# Designing a minibinder against FlgN

FlgN is a bacterial protein that serves as an export chaperone during assembly of the flagellum. The site considered here is a long, mostly helical surface, where leucines, isoleucines and valines lie among charged and polar side chains.

Target sequence: MTTNVSSQKNALVSLQDILKTEIELHQTLWEQLQEEASGFGVLSGNELLRIQRVKDKIVEQVIRQEEKRISLVDQFPRLWPQQPSPFTLSVIIQLAPADQAKALQYCFDELQNILSEIRILAERNSLESSARLKSVEASMRFLTEGSGRQQATYSGSGELQHSGSKVSRTSV

The binder has 71 residues and meets the site with two helices.

Starting design: MSSKEEARQKLKKTMKKTKKLKKLAEKIFDDDDDDDDDDDDDLDGFIIVVIIMILFHMGINNKIIIILLAN

Folding the sequences together gives this model.
């Protein structure tokens, strides 16, 4: 005797497993963001690349879990045909039997907390990285313009502002 | 593959992942004209929004890496 109750239970267990995996992935992601924050201005290109490799793997795994979650939730209207859509996580928690609802609510709250922490830290890190990018770009321009790589024949006069070609314009 | 070329490939991959996530978000949020919704704290979309923000941040770092390893 196959019933909706057994399939409903299995779907909720699968959802809980997805959310637990996402909590772990996001905890690891937060740790990488903290390591990055501790090293602003000090991390070499190779050290940054190492952190980016770890973030890449975590993000790929989160995307896979999100694909699984959405595919699983797409089955929920068949499992609860009297429930109107959409089947948000909040709605699913309300549908679940009490013991599964408590477990899902714990995962929901934990994931919401870690995502909020990640958002704050990632925004802060992004501002620092944007400032560093501008600084490194400016340093490269200074070195390039000062290295003698500009085109230009200097006329023998003292106008050393010949930064070359500017294709832009201005010239002095 | 050099570290600089690896950083360039990561930049391309983050753009692809961002496109994939935006398609996934469309399935969750529905194509509604009202994009300024009051339920911004909906966890279903929050996961995807945070990962998109992470991918944007990773793109900035990949640009830094390319410049630092050009030296």

All structures and outcomes here come from computation, not measurement. Each round mutates the working design, the best binder so far, and is compared with it.

## Round 1

How does threonine in place of Val50 alter the interaction with the target?

Prediction: It leaves the interaction about the same.

Val50, in the binder's second helix, rests against target Leu115 and Ile118. Threonine keeps both contacts and adds target Arg119. Its similar size and branching probably let it fill the same space. Valine stays.

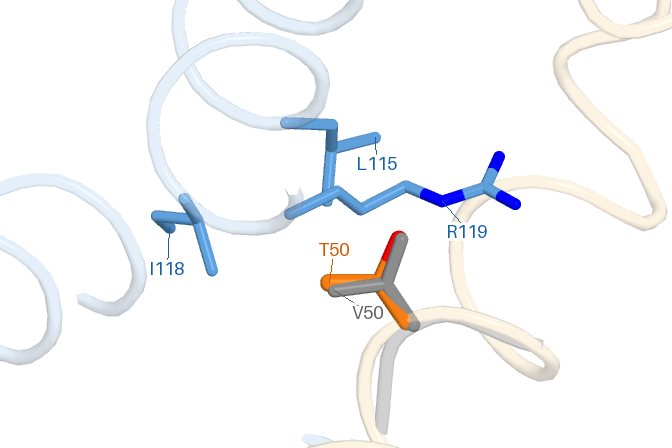
Threonine in place of Val50 beside target Leu115, Ile118 and Arg119, with the old side chain gray, the new one orange and target residues blue. In every panel, a dashed line is a polar contact in that particular model; the description keeps to bonds found in a majority of the models.

## Round 2

Would a variant with serine in place of Asp44 and leucine in place of Asn61 be preferred?

Prediction: No, the working design binds far better.

Asp44 forms a salt bridge with target Arg69 and a hydrogen bond to the backbone of target Leu89. Asn61, farther along the second helix, hydrogen-bonds to target Glu36, Gln52 and Ser129. Neither replacement holds a steady contact, and the binder sits differently. Two polar anchors vanish together, so their contributions cannot be separated.

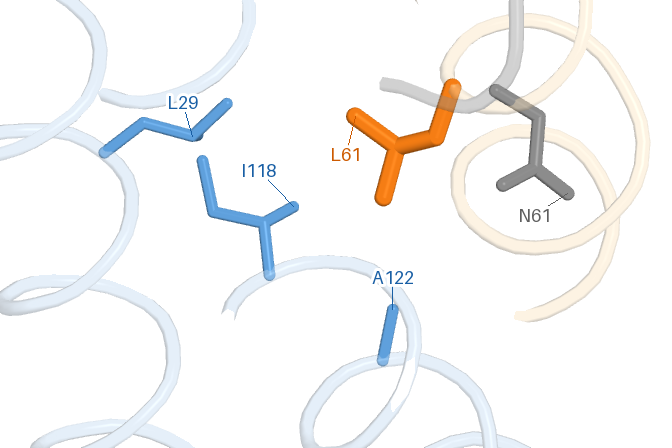
Leucine in place of Asn61, with the designs superimposed and target Leu29, Ile118 and Ala122 shown.

## Round 3

With tryptophan in place of Asn61, how well does the binder bind?

Prediction: Probably less well than before.

Tryptophan keeps the hydrogen bond to target Glu36 and reaches target Phe40 and Leu48, but only presses against target Gln52 and Ser129. The added surface apparently cannot replace a small amide that both donates and accepts hydrogen bonds.

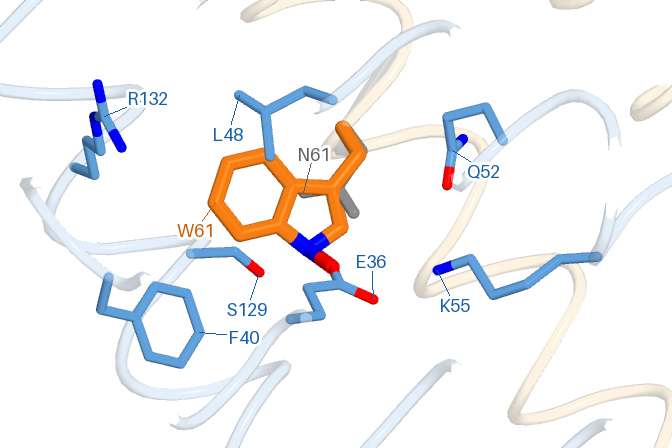
Tryptophan in place of Asn61 among target Glu36, Phe40, Leu48, Gln52 and Ser129.

## Round 4

Is the effect on affinity of glutamine in place of Glu6, with glutamate in place of His57, positive, negative or null?

Prediction: Roughly null.

In the first helix, Glu6 pairs with target Arg53, whereas glutamine finds no lasting partner. In the second, Glu57 trades histidine's hydrogen bond to target Glu36 for an uncomfortable approach of like charges, but gains a salt bridge with target Lys55. Gains and losses may cancel. Neither mutation is kept.

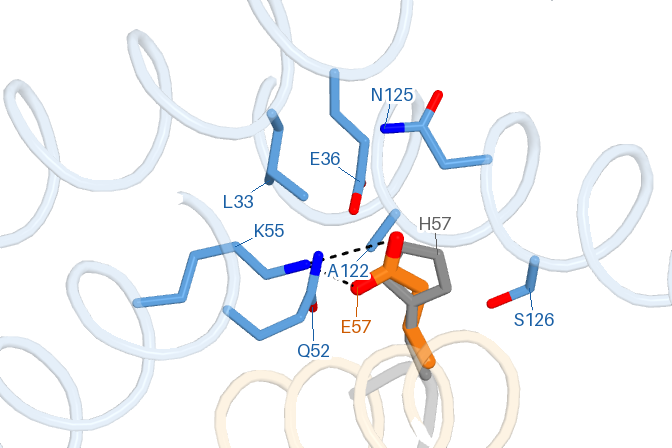
Glutamate in place of His57 near target Glu36, Lys55, Asn125 and Ser126.

## Round 5

How does isoleucine in place of Val50 change the interaction?

Prediction: The interaction is greatly diminished.

Isoleucine touches target Leu115 and Arg119 but loses target Ile118. Nearby, binder Leu43, Asp44 and Phe46 each give up a contact. Since threonine is tolerated, the likely problem is size: one extra carbon may keep this stretch of helix from settling.

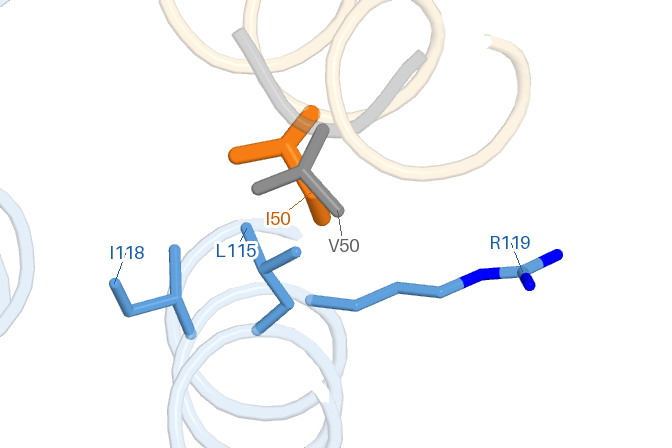
Isoleucine in place of Val50 beside target Leu115, Ile118 and Arg119.

## Round 6

Would leucine in place of Asn62 be preferred for engaging the target?

Prediction: Yes, it binds better.

Asn62, in the second helix, hydrogen-bonds to target Gln52, and leucine lies against that residue instead. A few contacts disappear elsewhere, so the contacts alone do not explain the gain. Leucine favors helices more than asparagine does and is easier to remove from water, either of which may help. Leu62 joins the working design.

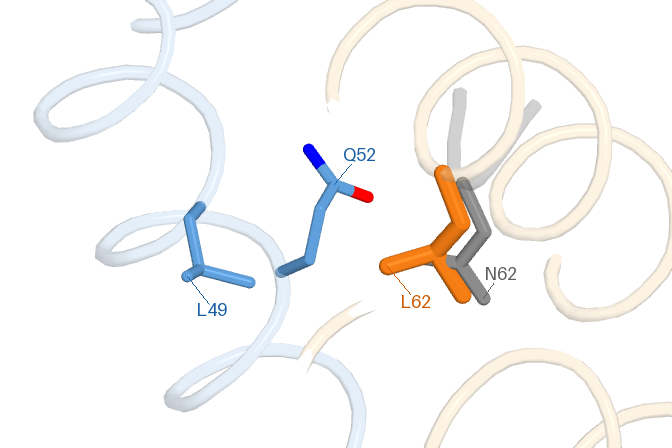
Leucine in place of Asn62 near target Leu49 and Gln52.

## Round 7

With arginine in place of both Glu6 and Leu68, how well does the binder bind?

Prediction: Probably far less well than before.

Glu6 loses its salt bridge with target Arg53, and Leu68, near the binder's C-terminus, loses its contact with target Gly45. Neither arginine settles on the target. Charge repulsion at position 6 and lost nonpolar packing at 68 are both plausible causes.

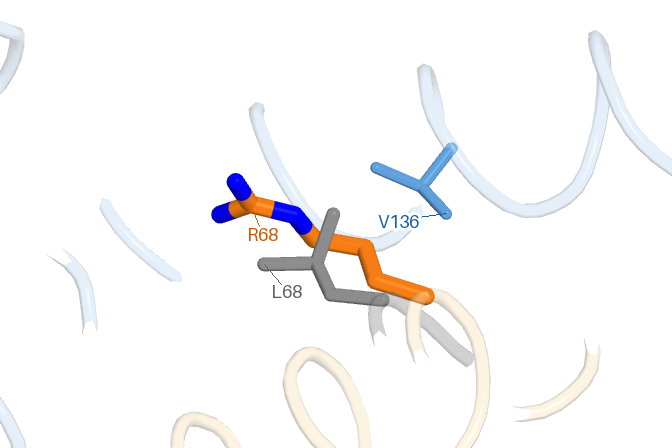
Arginine in place of Leu68, with the designs superimposed and target Val136 shown.

## Round 8

What is the effect on affinity of isoleucine in place of Leu43, with valine in place of Leu55?

Prediction: Essentially null.

Both lie in the second helix. Ile43 keeps leucine's contacts with target Leu89, Phe108 and Leu111 and adds target Gln112. Val55 still meets target Val59. These hydrophobic patches seem to accept modest changes of shape, and the leucines stay.

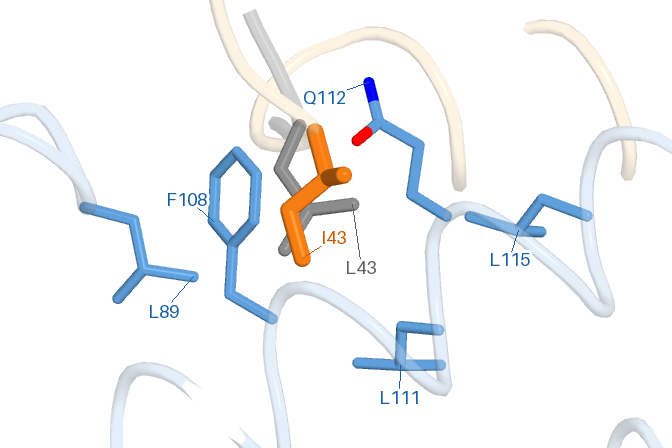
Isoleucine in place of Leu43 among target Leu89, Phe108, Leu111, Gln112 and Leu115.

## Round 9

How does glutamine in place of Glu6, on its own, alter the interaction?

Prediction: The interaction is diminished.

The salt bridge with target Arg53 becomes a hydrogen bond from a neutral side chain, suggesting that the charge helps. Round 4 shows no net cost, but there glutamine comes with a second mutation and on an earlier design, which may mask the loss.

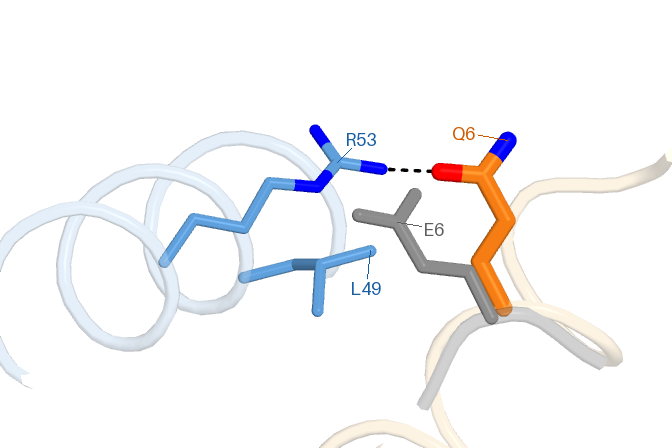
Glutamine in place of Glu6 near target Leu49 and Arg53.

## Round 10

Would tyrosine in place of Phe46, with leucine in place of Asn61, be preferred?

Prediction: No, the working design binds much better.

The binder adopts another pose. Phe46 lies on target Leu115, Ser116 and Arg119, but Tyr46 ends up at target Gly45 and Leu48. Leu61 leaves asparagine's polar partners for target Arg119. Leu61 also accompanies the shift in round 2, making it a suspect, though tyrosine may contribute.

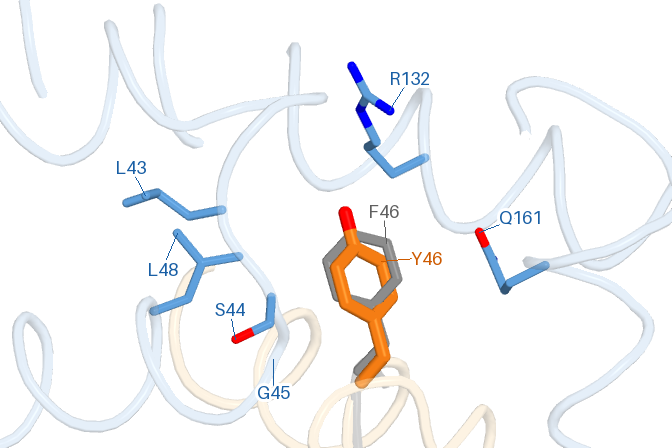
Tyrosine in place of Phe46, with the designs superimposed and target Gly45, Leu48 and Arg132 shown.

## Round 11

With arginine in place of Ile54, how well does the binder bind?

Prediction: Probably far less well.

Ile54, midway along the second helix, nestles against target Leu29, Leu33 and Ile118. The variant cannot be placed reliably, so its contacts are unknown. A long, charged side chain is probably too costly to bury among these nonpolar residues.

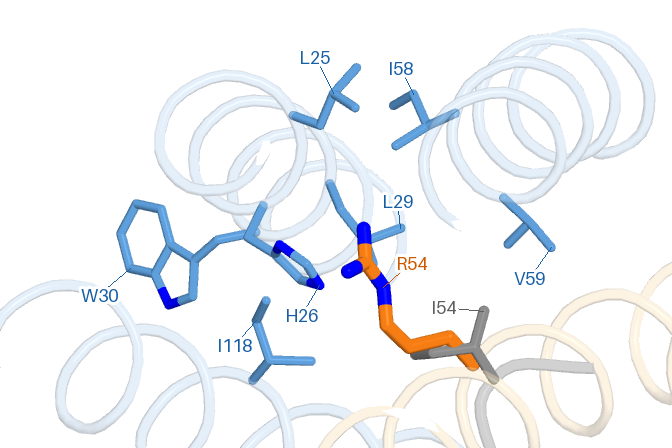
Arginine in place of Ile54, with the designs superimposed and target Leu25, Leu29, Trp30 and Ile118 shown.

## Round 12

Does aspartate in place of Met58 have a positive, negative or null effect on affinity?

Prediction: Negative.

Met58, in the second helix, lies along target Lys55 and Asp56. Aspartate gains a salt bridge with that lysine and a hydrogen bond to target Gln52, but comes close to target Glu36 and Asp56. Repulsion from these acids probably outweighs the new bonds.

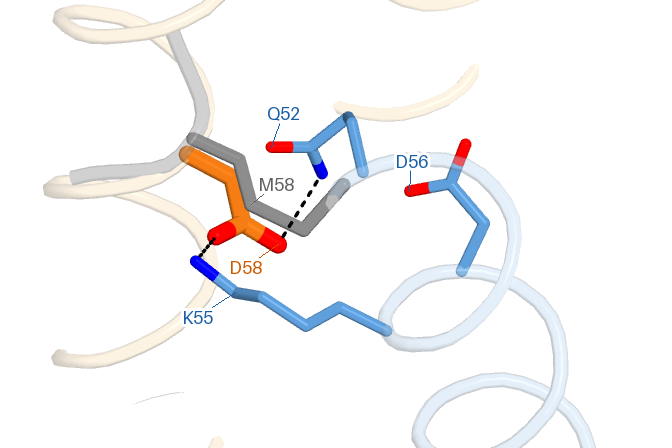
Aspartate in place of Met58 near target Gln52, Lys55 and Asp56.

## Round 13

How does valine in place of Asn61 alter the interaction?

Prediction: The interaction is sharply diminished.

The hydrogen bonds to target Glu36 and Ser129 disappear, and the binder shifts, bringing Val61 to target Arg119. A single mutation is responsible here, which suggests that asparagine's hydrogen bonds help hold the helix in position.

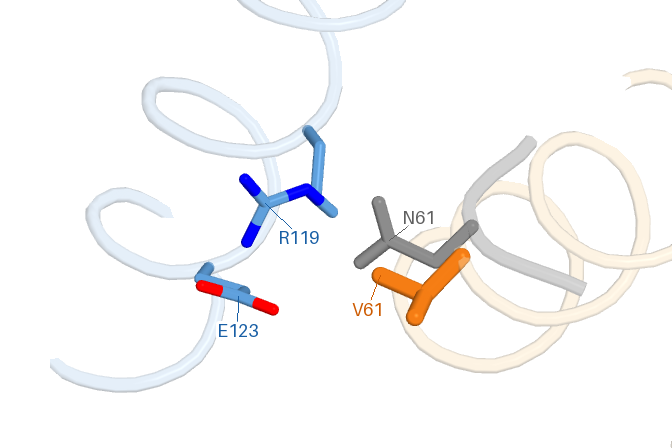
Valine in place of Asn61, with the designs superimposed and target Arg119 and Glu123 shown.

## Round 14

Would isoleucine in place of Lys10, with leucine in place of Ile51, be preferred?

Prediction: Yes, this variant binds better.

In the first helix, Ile10 gives up lysine's salt bridge with target Asp56 but rests against both that residue and target Arg53. In the second, Leu51 keeps the contacts with target Val59 and Val62, while binder Ile47 gains target Leu111. Removing a positive charge beside an arginine may help, as may a better fit at 51, but neither is tested alone. Both mutations join the working design.

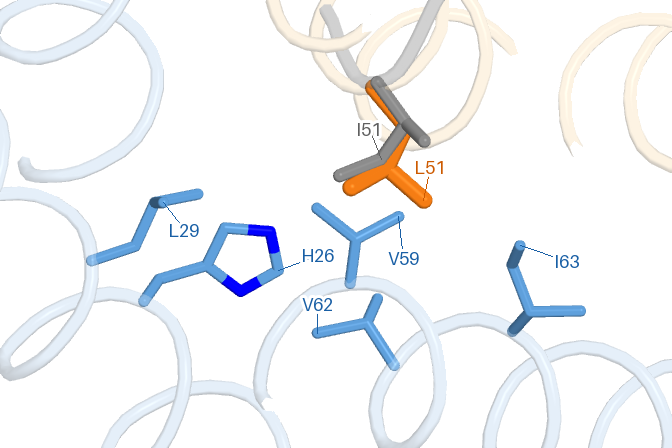
Leucine in place of Ile51 near target Leu29, Val59, Val62 and Ile63.

## Round 15

With isoleucine in place of Leu43 and valine in place of Asn61, how well does the binder bind?

Prediction: Probably much less well than before.

Ile43 retains leucine's contacts and adds target Leu115. Val61 still touches target Gln52 but cannot hydrogen-bond to target Glu36 or Ser129. Rounds 8 and 13 point to valine as the likelier cause.

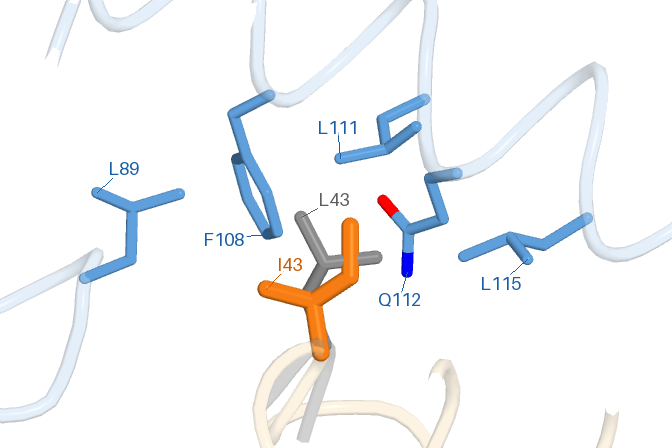
Isoleucine in place of Leu43 beside target Leu89, Phe108, Leu111, Gln112 and Leu115.

## Round 16

Is the effect of phenylalanine in place of Leu62 on affinity positive, negative or null?

Prediction: Negative.

Both side chains lie against target Gln52. Binder Asn61 gains a hydrogen bond to that glutamine, while binder Ile10 loses touch with target Arg53. These small changes offer no clear explanation, though a rigid ring may fit less comfortably than leucine.

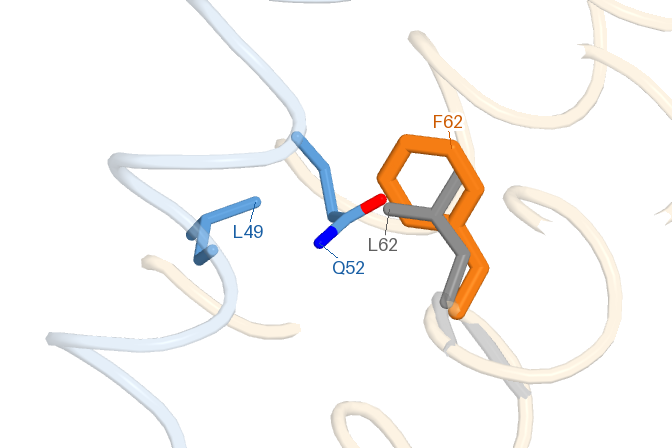
Phenylalanine in place of Leu62 near target Leu49 and Gln52.

## Round 17

How do glutamine in place of Phe46 and threonine in place of Val50 alter the interaction?

Prediction: They leave it about the same.

Gln46 only grazes the surface around target Leu115 and Arg119 that phenylalanine covers. Thr50 keeps valine's contacts and hydrogen-bonds to target Arg119. That bond may offset the lost packing, or the ring may contribute little. Neither mutation is kept.

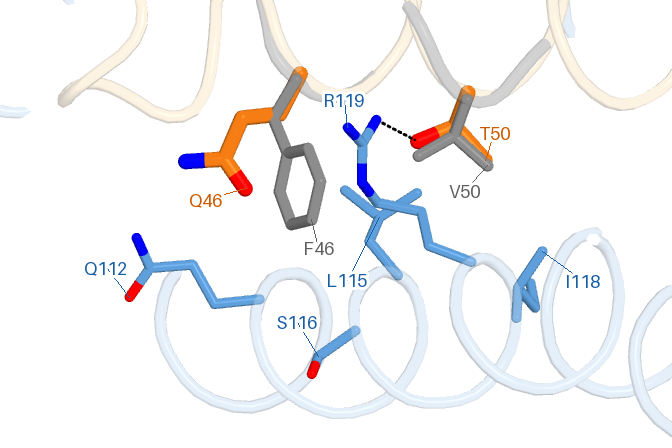
Glutamine in place of Phe46 and threonine in place of Val50 near target Gln112, Leu115, Ile118 and Arg119.

## Round 18

Would glutamate in place of Phe46 be preferred for engaging the target?

Prediction: No, the two bind about equally well.

Glutamate still lies against target Leu115 and Arg119 and forms a salt bridge with the arginine. Binder Ile47 and Val50 each lose a hydrophobic contact, so the exchange seems even. Phenylalanine stays.

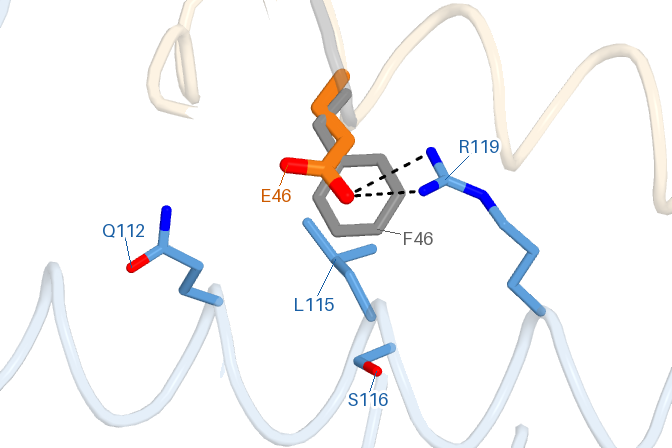
Glutamate in place of Phe46 near target Gln112, Leu115, Ser116 and Arg119.

## The resulting design

The best design comes from round 14 and carries isoleucine in place of Lys10, leucine in place of Ile51 and leucine in place of Asn62. It is predicted to bind far better than the starting design, with a confidently modelled interface.

Final design: MSSKEEARQILKKTMKKTKKLKKLAEKIFDDDDDDDDDDDDDLDGFIIVVLIMILFHMGINLKIIIILLAN

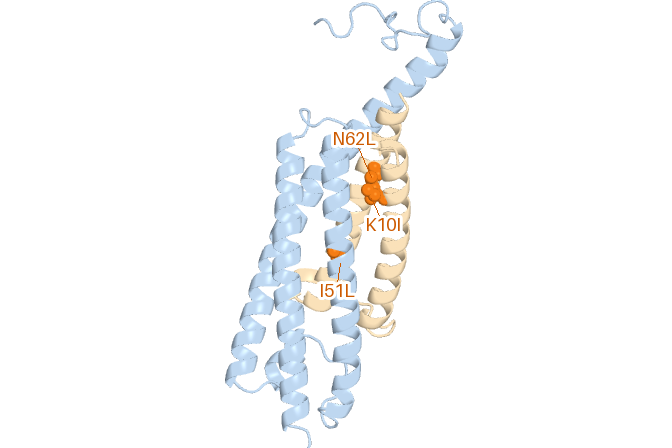
The whole complex, with the target pale blue, the binder pale orange and the side chains that differ from the start as orange spheres.

## What FlgN wants from a binder

The predictions favor a hydrophobic face on the binder's second helix, held by polar anchors. Position 54 suits a nonpolar side chain against target Leu29, Leu33 and Ile118. Position 50 needs a small one, valine or threonine, beside target Leu115. Position 61 does best with asparagine, bonded to target Glu36 and Ser129, and leucine is the preferred residue tried at 62.

Acidic side chains meet the target's arginines: binder Glu6 pairs with target Arg53, and binder Asp44 with target Arg69, although Asp44 is never changed alone. Binder Ile10 and Leu51 are favored as a pair. Positions 43 and 55 tolerate similar aliphatic residues, and 46 accepts glutamate as well as phenylalanine.

The predictions argue against extra bulk at 50, arginine at 54, aspartate at 58, phenylalanine at 62, loss of the negative charge at 6 and hydrophobic replacements for Asn61.